A helical surface that mixes greasy side chains with long, charged ones poses a double problem: a binder has to cover the hydrocarbon while leaving each charge with water or a partner. The target here, the flagellar protein FliJ from Atribacterota, offers such a surface, with leucines and valines set among lysines and glutamates.

Target sequence: MKEFQFRLQKVLDTCKLKENLIEVKLAELEKLAETQRMNLSLIEQRRGEILTERWERRNNHNSLRVEEEMLYEKCLEDLEIRVEKMKLYIKQLEEQIRRTREELVAAAIERKVVEKVREKKHEEFTLEVSRNDQKALDEIAVQHYLRR

Starting binder, a 93-residue minibinder: SDEEREFIAGRLVRMRAFLKRISRELAGDDPLLHAAGDWAADEDDDPGADQRILDDLAAAARQSTDPSARRTYRLLHQQIKNYVEMRRELAAE

Co-folded model of the target and the binder:
Amino acid sequence: MKEFQFRLQKVLDTCKLKENLIEVKLAELEKLAETQRMNLSLIEQRRGEILTERWERRNNHNSLRVEEEMLYEKCLEDLEIRVEKMKLYIKQLEEQIRRTREELVAAAIERKVVEKVREKKHEEFTLEVSRNDQKALDEIAVQHYLRR
Amino acid sequence: SDEEREFIAGRLVRMRAFLKRISRELAGDDPLLHAAGDWAADEDDDPGADQRILDDLAAAARQSTDPSARRTYRLLHQQIKNYVEMRRELAAE
């Protein structure tokens, strides 16, 4: 029995492997971005806690000395710098993710083009098999008729 | 045919460029993935170098305890193997 063989099967396989490798890259970028978003959330929470502590100490009959006010201000300044740097890094990661998703779409389109070629070749093969089977049946019918 | 040879030859160029880029992008501190990128960047065809990188990736895929790293090594091993086989088949004509 004749089996279908696709001449570009190795090309199709390489398209699938390319997609899989881009998926690995995307998964690593997404994991890194999620970790950084969690870290940013923790830094912002700590900043909020410091603001609340400063406010409570000012307003619950405890005055703050100049030295204490300066230490709060420096800590909040340092946290603000960290927040802004983290936000810029997250934005950079999100842009890389977007570009990697576009790359994955392009790789999927390339694979689908080769899959369509394979599908068309398979249909041509199936039709050839059907035509050969009909010729064999027609030859049997002619031989039967000629035997009388 | 000449059209199929040109199509495959163009694909081999793009495959090697992709292997260079993706290996370096995934590498981080992984010396084997850096070596795969260096292998891809070297434009000279060297069957000894081909076999060495393939053997190293296969061994790492068997030995690594990190599932994500094992998957990367297996994918790179298979893609490089396909590249080398396609290049060999193209040259045999």

All structures and binding effects described here are computed, not measured. The binder lays its helices 1 and 4 against the target, mainly along the stretch from R7 to K25. Each variant makes one or two swaps in the binder and is compared with the reference, the best design so far.

## Variant 1: Q79R+N82L

On binder helix 4, Q79 hydrogen-bonds to the backbone of target T14 and rests against T14 and L17, while N82 contacts target K10 and T14. With Q79R+N82L, predicted binding is greatly diminished, and the starting design remains the reference. No reliable bound structure emerges, so the new contacts are unknown. Arginine may be too long or too charged for this spot, but its effect cannot be separated from the leucine's.

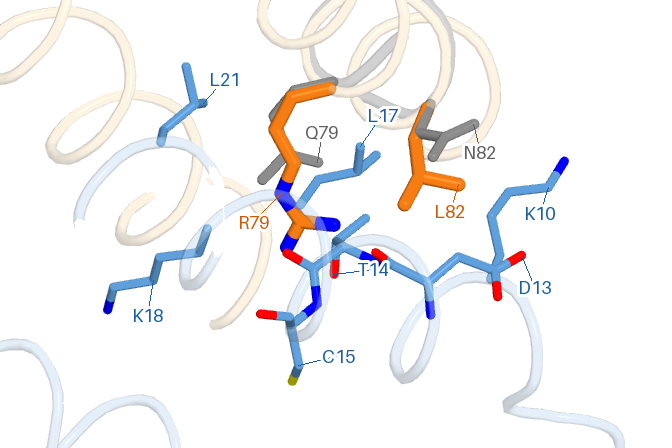
Q79R+N82L overlaid on the earlier pose, with old side chains gray, new ones orange and target residues, including K10, T14 and L17, blue. Here and below, any dashes link polar atoms that lie close in one sampled model; the text goes by what most predictions agree on, which may be fewer bonds.

## Variant 2: E85R

Binder E85, also on helix 4, forms a salt bridge with target K10. For the binder carrying E85R, the modelled association is strongly disfavored relative to the reference. The complex cannot be placed with confidence, but this lone swap suggests a simple reading: reversing the charge turns attraction to the lysine into repulsion.

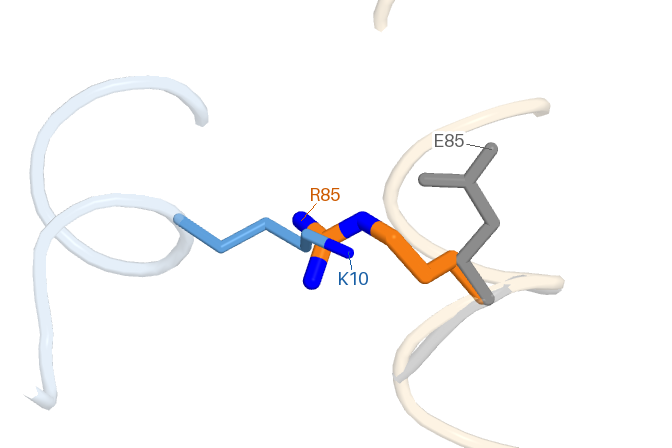
E85R overlaid on the earlier pose beside target K10.

## Variant 3: R21V+E89K

Binder R21, on helix 1, pairs with target E103 but lies near the like charge of target K25. E89, on helix 4, makes a second salt bridge to target K10. Together the swaps sharply weaken predicted affinity and leave no trustworthy pose. Another positive charge facing K10 is the natural suspect, although the valine could contribute.

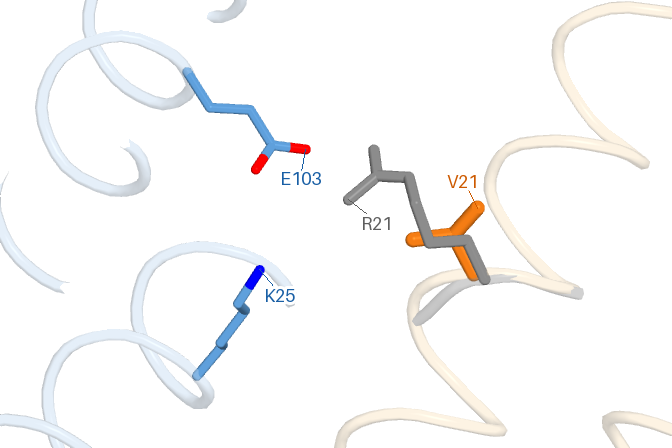
R21V overlaid on the earlier pose near target K25 and E103.

## Variant 4: M15N+E25W

On binder helix 1, M15 rests on target T14, and E25 lies along target K25 and pairs with its charge. In the presence of M15N+E25W, predicted binding is enhanced, and this variant becomes the reference.

N15 only grazes T14, whereas W25 spreads over target K25, E28 and L29. Elsewhere, binder F7 gains contact with target V114, binder M86 reaches target V11, and binder R21 no longer sits close to the charge of K25. Lysine and glutamate have hydrocarbon stems beneath their charged tips, and covering them with a broad ring plausibly repays the lost salt bridge. Neither swap is tested alone, however.

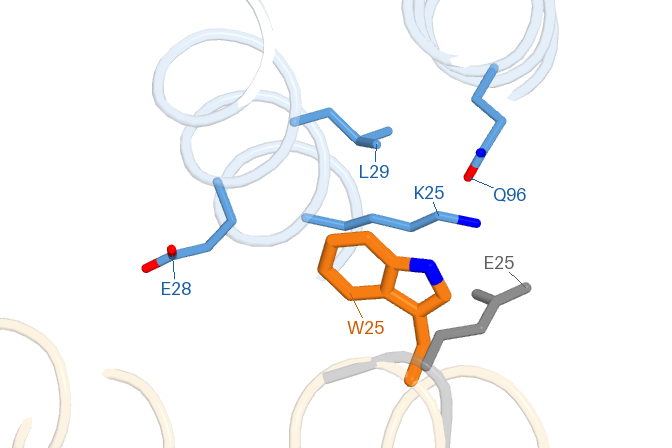
E25W with target K25, E28, L29 and Q96.

## Variant 5: E4D+L75Y

Binder E4, early in helix 1, forms a salt bridge with target R7, and L75, on helix 4, sits against target N20 and L21. For this pair of swaps, computed association is heavily disfavored, with no dependable bound arrangement. Aspartate has less reach than glutamate, and tyrosine needs more room than leucine, so either could disturb the fit.

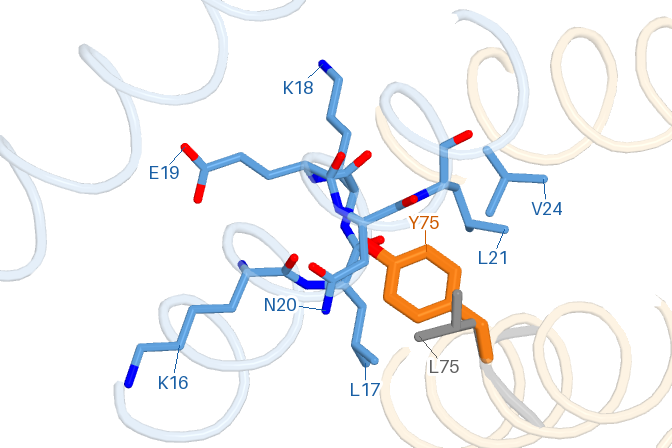
L75Y overlaid on the earlier pose near target L17, N20, L21 and V24.

## Variant 6: I8V+E93D

In the reference, binder I8 on helix 1 touches target L8, and the binder's last residue, E93, pairs with target R7. I8V+E93D greatly weakens predicted affinity. Each swap removes just one carbon and preserves the side chain's character. With no credible pose to inspect, the size of the loss is unexplained.

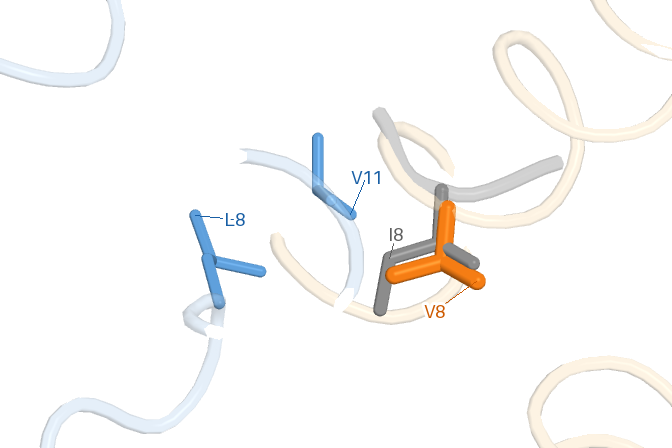
I8V with target L8 and V11.

## Variant 7: R5V+M86Y

Binder R5, on helix 1, only brushes target R7, while M86, on helix 4, nestles against target K10 and V11. With R5V+M86Y, modelled binding falls steeply and the binder's placement becomes uncertain. A rigid ring may not fit where flexible methionine does, and valine is a poorer helix former than arginine.

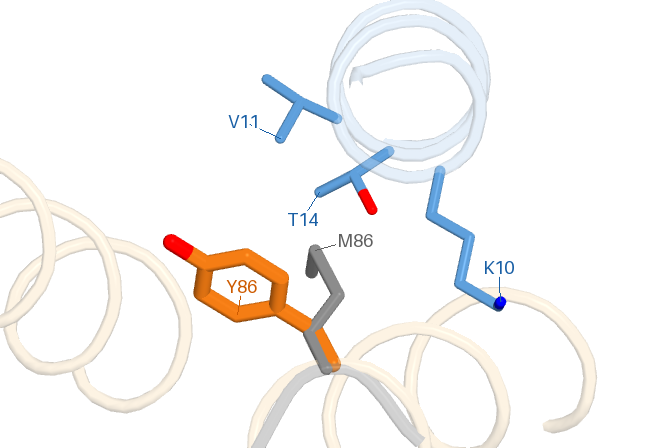
M86Y overlaid on the earlier pose near target K10, V11 and T14.

## Variant 8: I8P+R71W

Binder I8 contacts target L8, and R71, on helix 4, skims target N20, E23 and V24. For the binder carrying I8P+R71W, predicted association is far less favorable than for the reference, and no pose is reliable. Proline lacks the backbone NH that a helix uses for hydrogen bonding, so damage to helix 1 is a reasonable guess, though the bulky tryptophan may also matter.

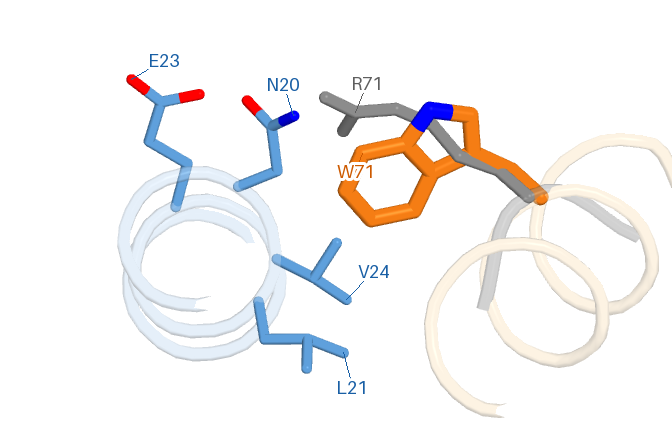
R71W overlaid on the earlier pose near target N20, E23 and V24.

## Variant 9: F18N+R71S

Binder F18, on helix 1, sets its ring against target K18, L21 and I22, while binder R71 has only its glancing contacts. These swaps severely reduce computed affinity, leaving the bound geometry unresolved. Small, polar asparagine probably cannot cover the ring's hydrophobic patch, but the serine's share of the loss is unknown.

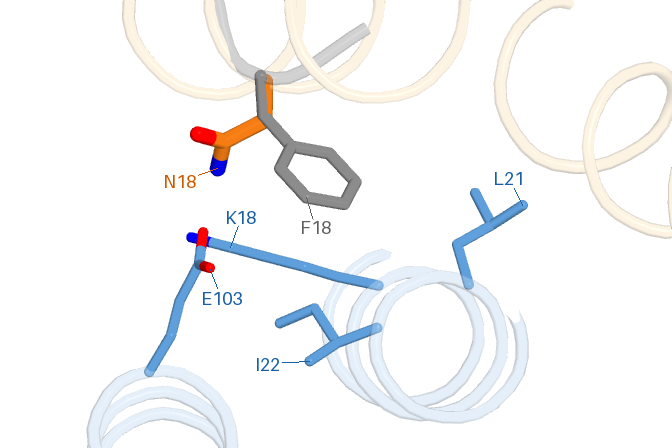
F18N overlaid on the earlier pose near target K18, L21 and I22.

## Variant 10: R21Q

In the current reference, binder R21 makes only marginal contact with target E103. In the presence of R21Q, predicted binding improves, and the swap joins M15N+E25W in the new reference. Q21 has no persistent target partner, so new contacts do not explain the gain. Removing a poorly paired positive charge near a lysine-rich surface may be enough.

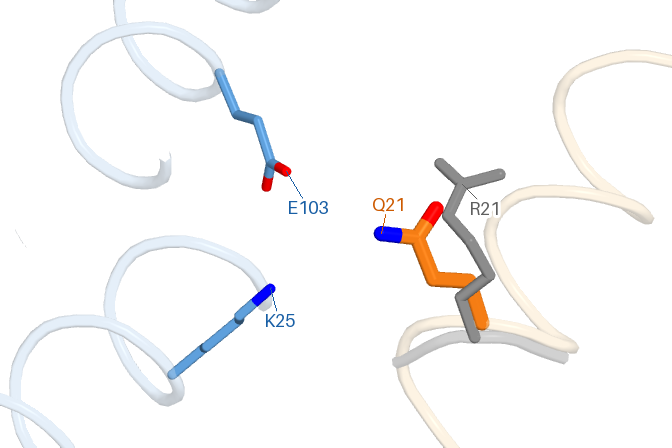
R21Q with target K25 and E103.

## Variant 11: L26F+L75E

Binder L26, on helix 1, lies against target V24 and K25, and binder L75 against target N20 and L21. For L26F+L75E, modelled association is strongly disfavored, and no convincing complex forms. Glutamate would pay to shed water beside L21, and phenylalanine might crowd its neighbors. Either could account for the loss.

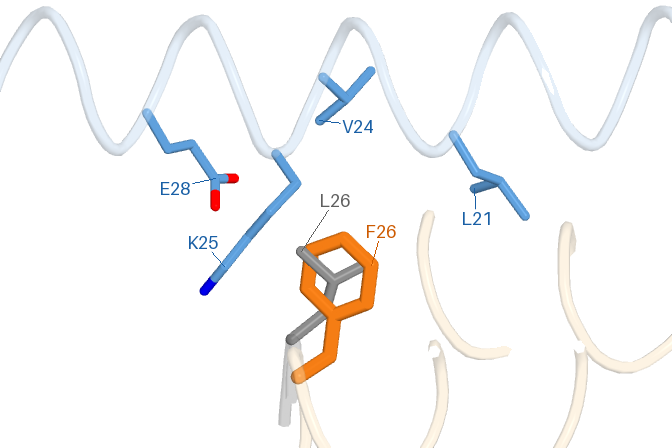
L26F with target L21, V24, K25 and E28.

## Variant 12: R11F+Q79A

Binder R11, on helix 1, touches target V11 and forms a salt bridge with target E110. Binder Q79 still contacts target T14 and L17 and hydrogen-bonds to the T14 backbone. R11F+Q79A improves predicted affinity, and both swaps enter the reference.

F11 covers target V11, T14, C15 and E110, while A79 keeps only the L17 contact. Binder N82 now hydrogen-bonds to T14 instead of simply resting on it, and binder R14 pairs with E110. Wider nonpolar coverage, with other residues serving the polar groups, may outweigh the lost bonds, though the credit belongs to the pair. Evidently the Q79 hydrogen bond is dispensable in this setting.

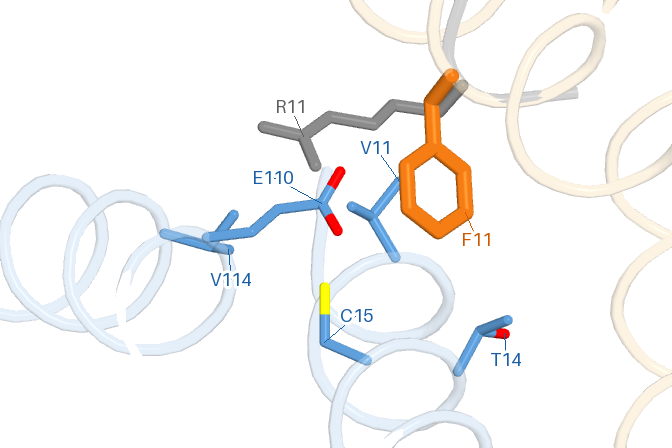
R11F with target V11, T14, C15, E110 and V114.

## Variant 13: L75Y+E93W

Binder L75 contacts target N20 and L21, and binder E93 pairs with target R7. With L75Y+E93W, predicted binding is essentially unaffected, so the reference stands. Y75 reaches target L17, N20, L21 and V24, and W93 lies against R7 without a salt bridge. Added packing may offset the lost charge pair. Tyrosine can therefore fit at position 75, which suggests that the loss in variant 5 involves E4D or that earlier sequence context.

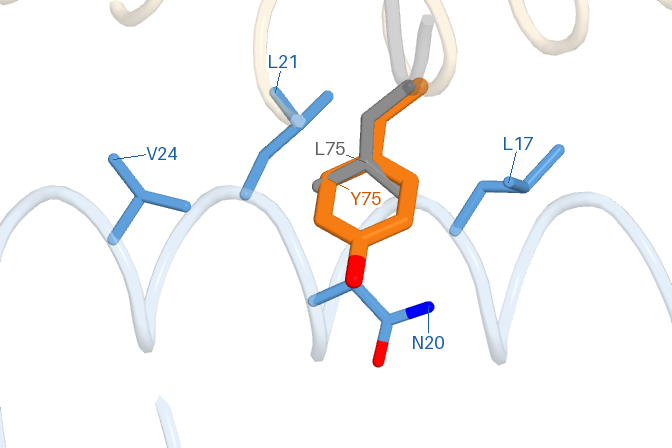
L75Y with target L17, N20, L21 and V24.

## Variant 14: R71Y+N82H

Binder R71 now forms a salt bridge with target E23, and binder N82 hydrogen-bonds to target T14. For the binder carrying R71Y+N82H, computed association is on par with the reference, and neither swap is kept. Y71 leans on target V24, while H82 lightly touches target K10, D13, T14 and L17. Either the two polar bonds contribute little, or the new contacts make up for them.

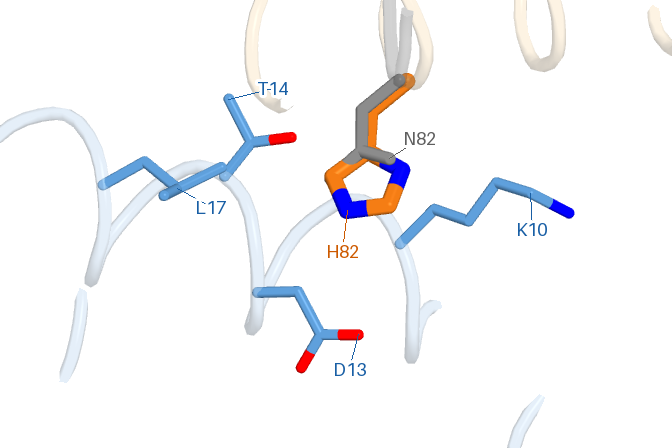
N82H with target K10, D13, T14 and L17.

## Variant 15: F18S

Binder F18 still covers target K18, L21 and I22. F18S weakens predicted affinity and is not carried forward. S18 touches and hydrogen-bonds to K18, but the other two contacts vanish, and the binder's own I22 loses contact with target K25. One hydrogen bond apparently cannot replace the ring's nonpolar coverage, a reading that also fits variant 9.

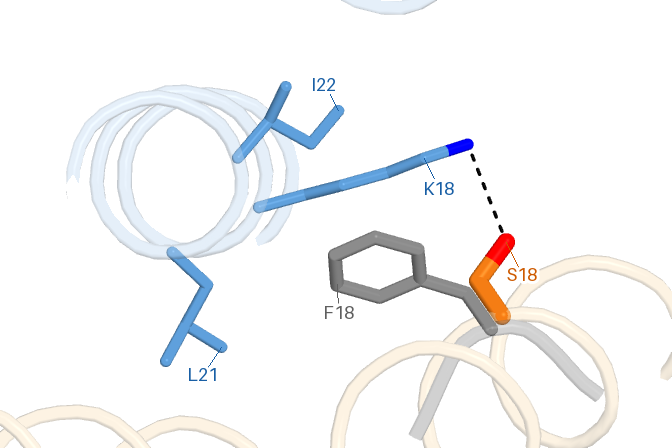
F18S with target K18, L21 and I22.

## What this target asks of a binder

The best design is variant 12, which carries R11F+M15N+R21Q+E25W+Q79A and is predicted to bind far better than the start.

Final sequence: SDEEREFIAGFLVRNRAFLKQISRWLAGDDPLLHAAGDWAADEDDDPGADQRILDDLAAAARQSTDPSARRTYRLLHQAIKNYVEMRRELAAE

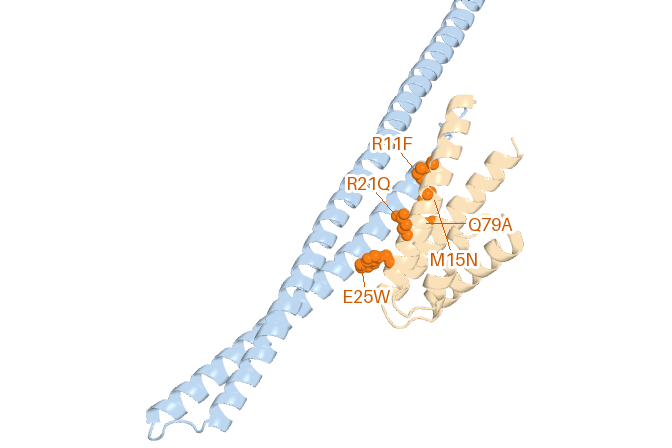
The final complex, with the target pale blue, the binder pale orange and side chains that differ from the start as orange spheres.

The predictions favor a broad hydrophobic face on binder helix 1. F7 and I8 meet target L8, F11 covers target V11 and C15, F18 covers target L21 and I22, and binder I22, W25 and L26 gather around target K25. Of these, only F18 is supported by a single swap, since F11 and W25 arrive alongside A79 and N15. At binder position 21, neutral glutamine is preferred to arginine.

On helix 4, the favored design sets nonpolar L75, L76 and A79 against the target's L17 and L21 patch, flexible M86 against target V11, and acidic E85 and E89 opposite target K10. Binder positions 71, 75, 82 and 93 accept certain aromatic replacements in pairs, without predicted gain.

The clearest things to avoid are a positive charge facing target K10 and a small polar residue at binder position 18. Paired swaps also cast doubt on proline in helix 1, charge at 75 or 79, a ring at 26 or 86, and shorter side chains at 4, 8 and 93. Overall, the predictions favor covering the target's hydrocarbon, including the stems of its charged residues, while keeping acidic partners beside K10.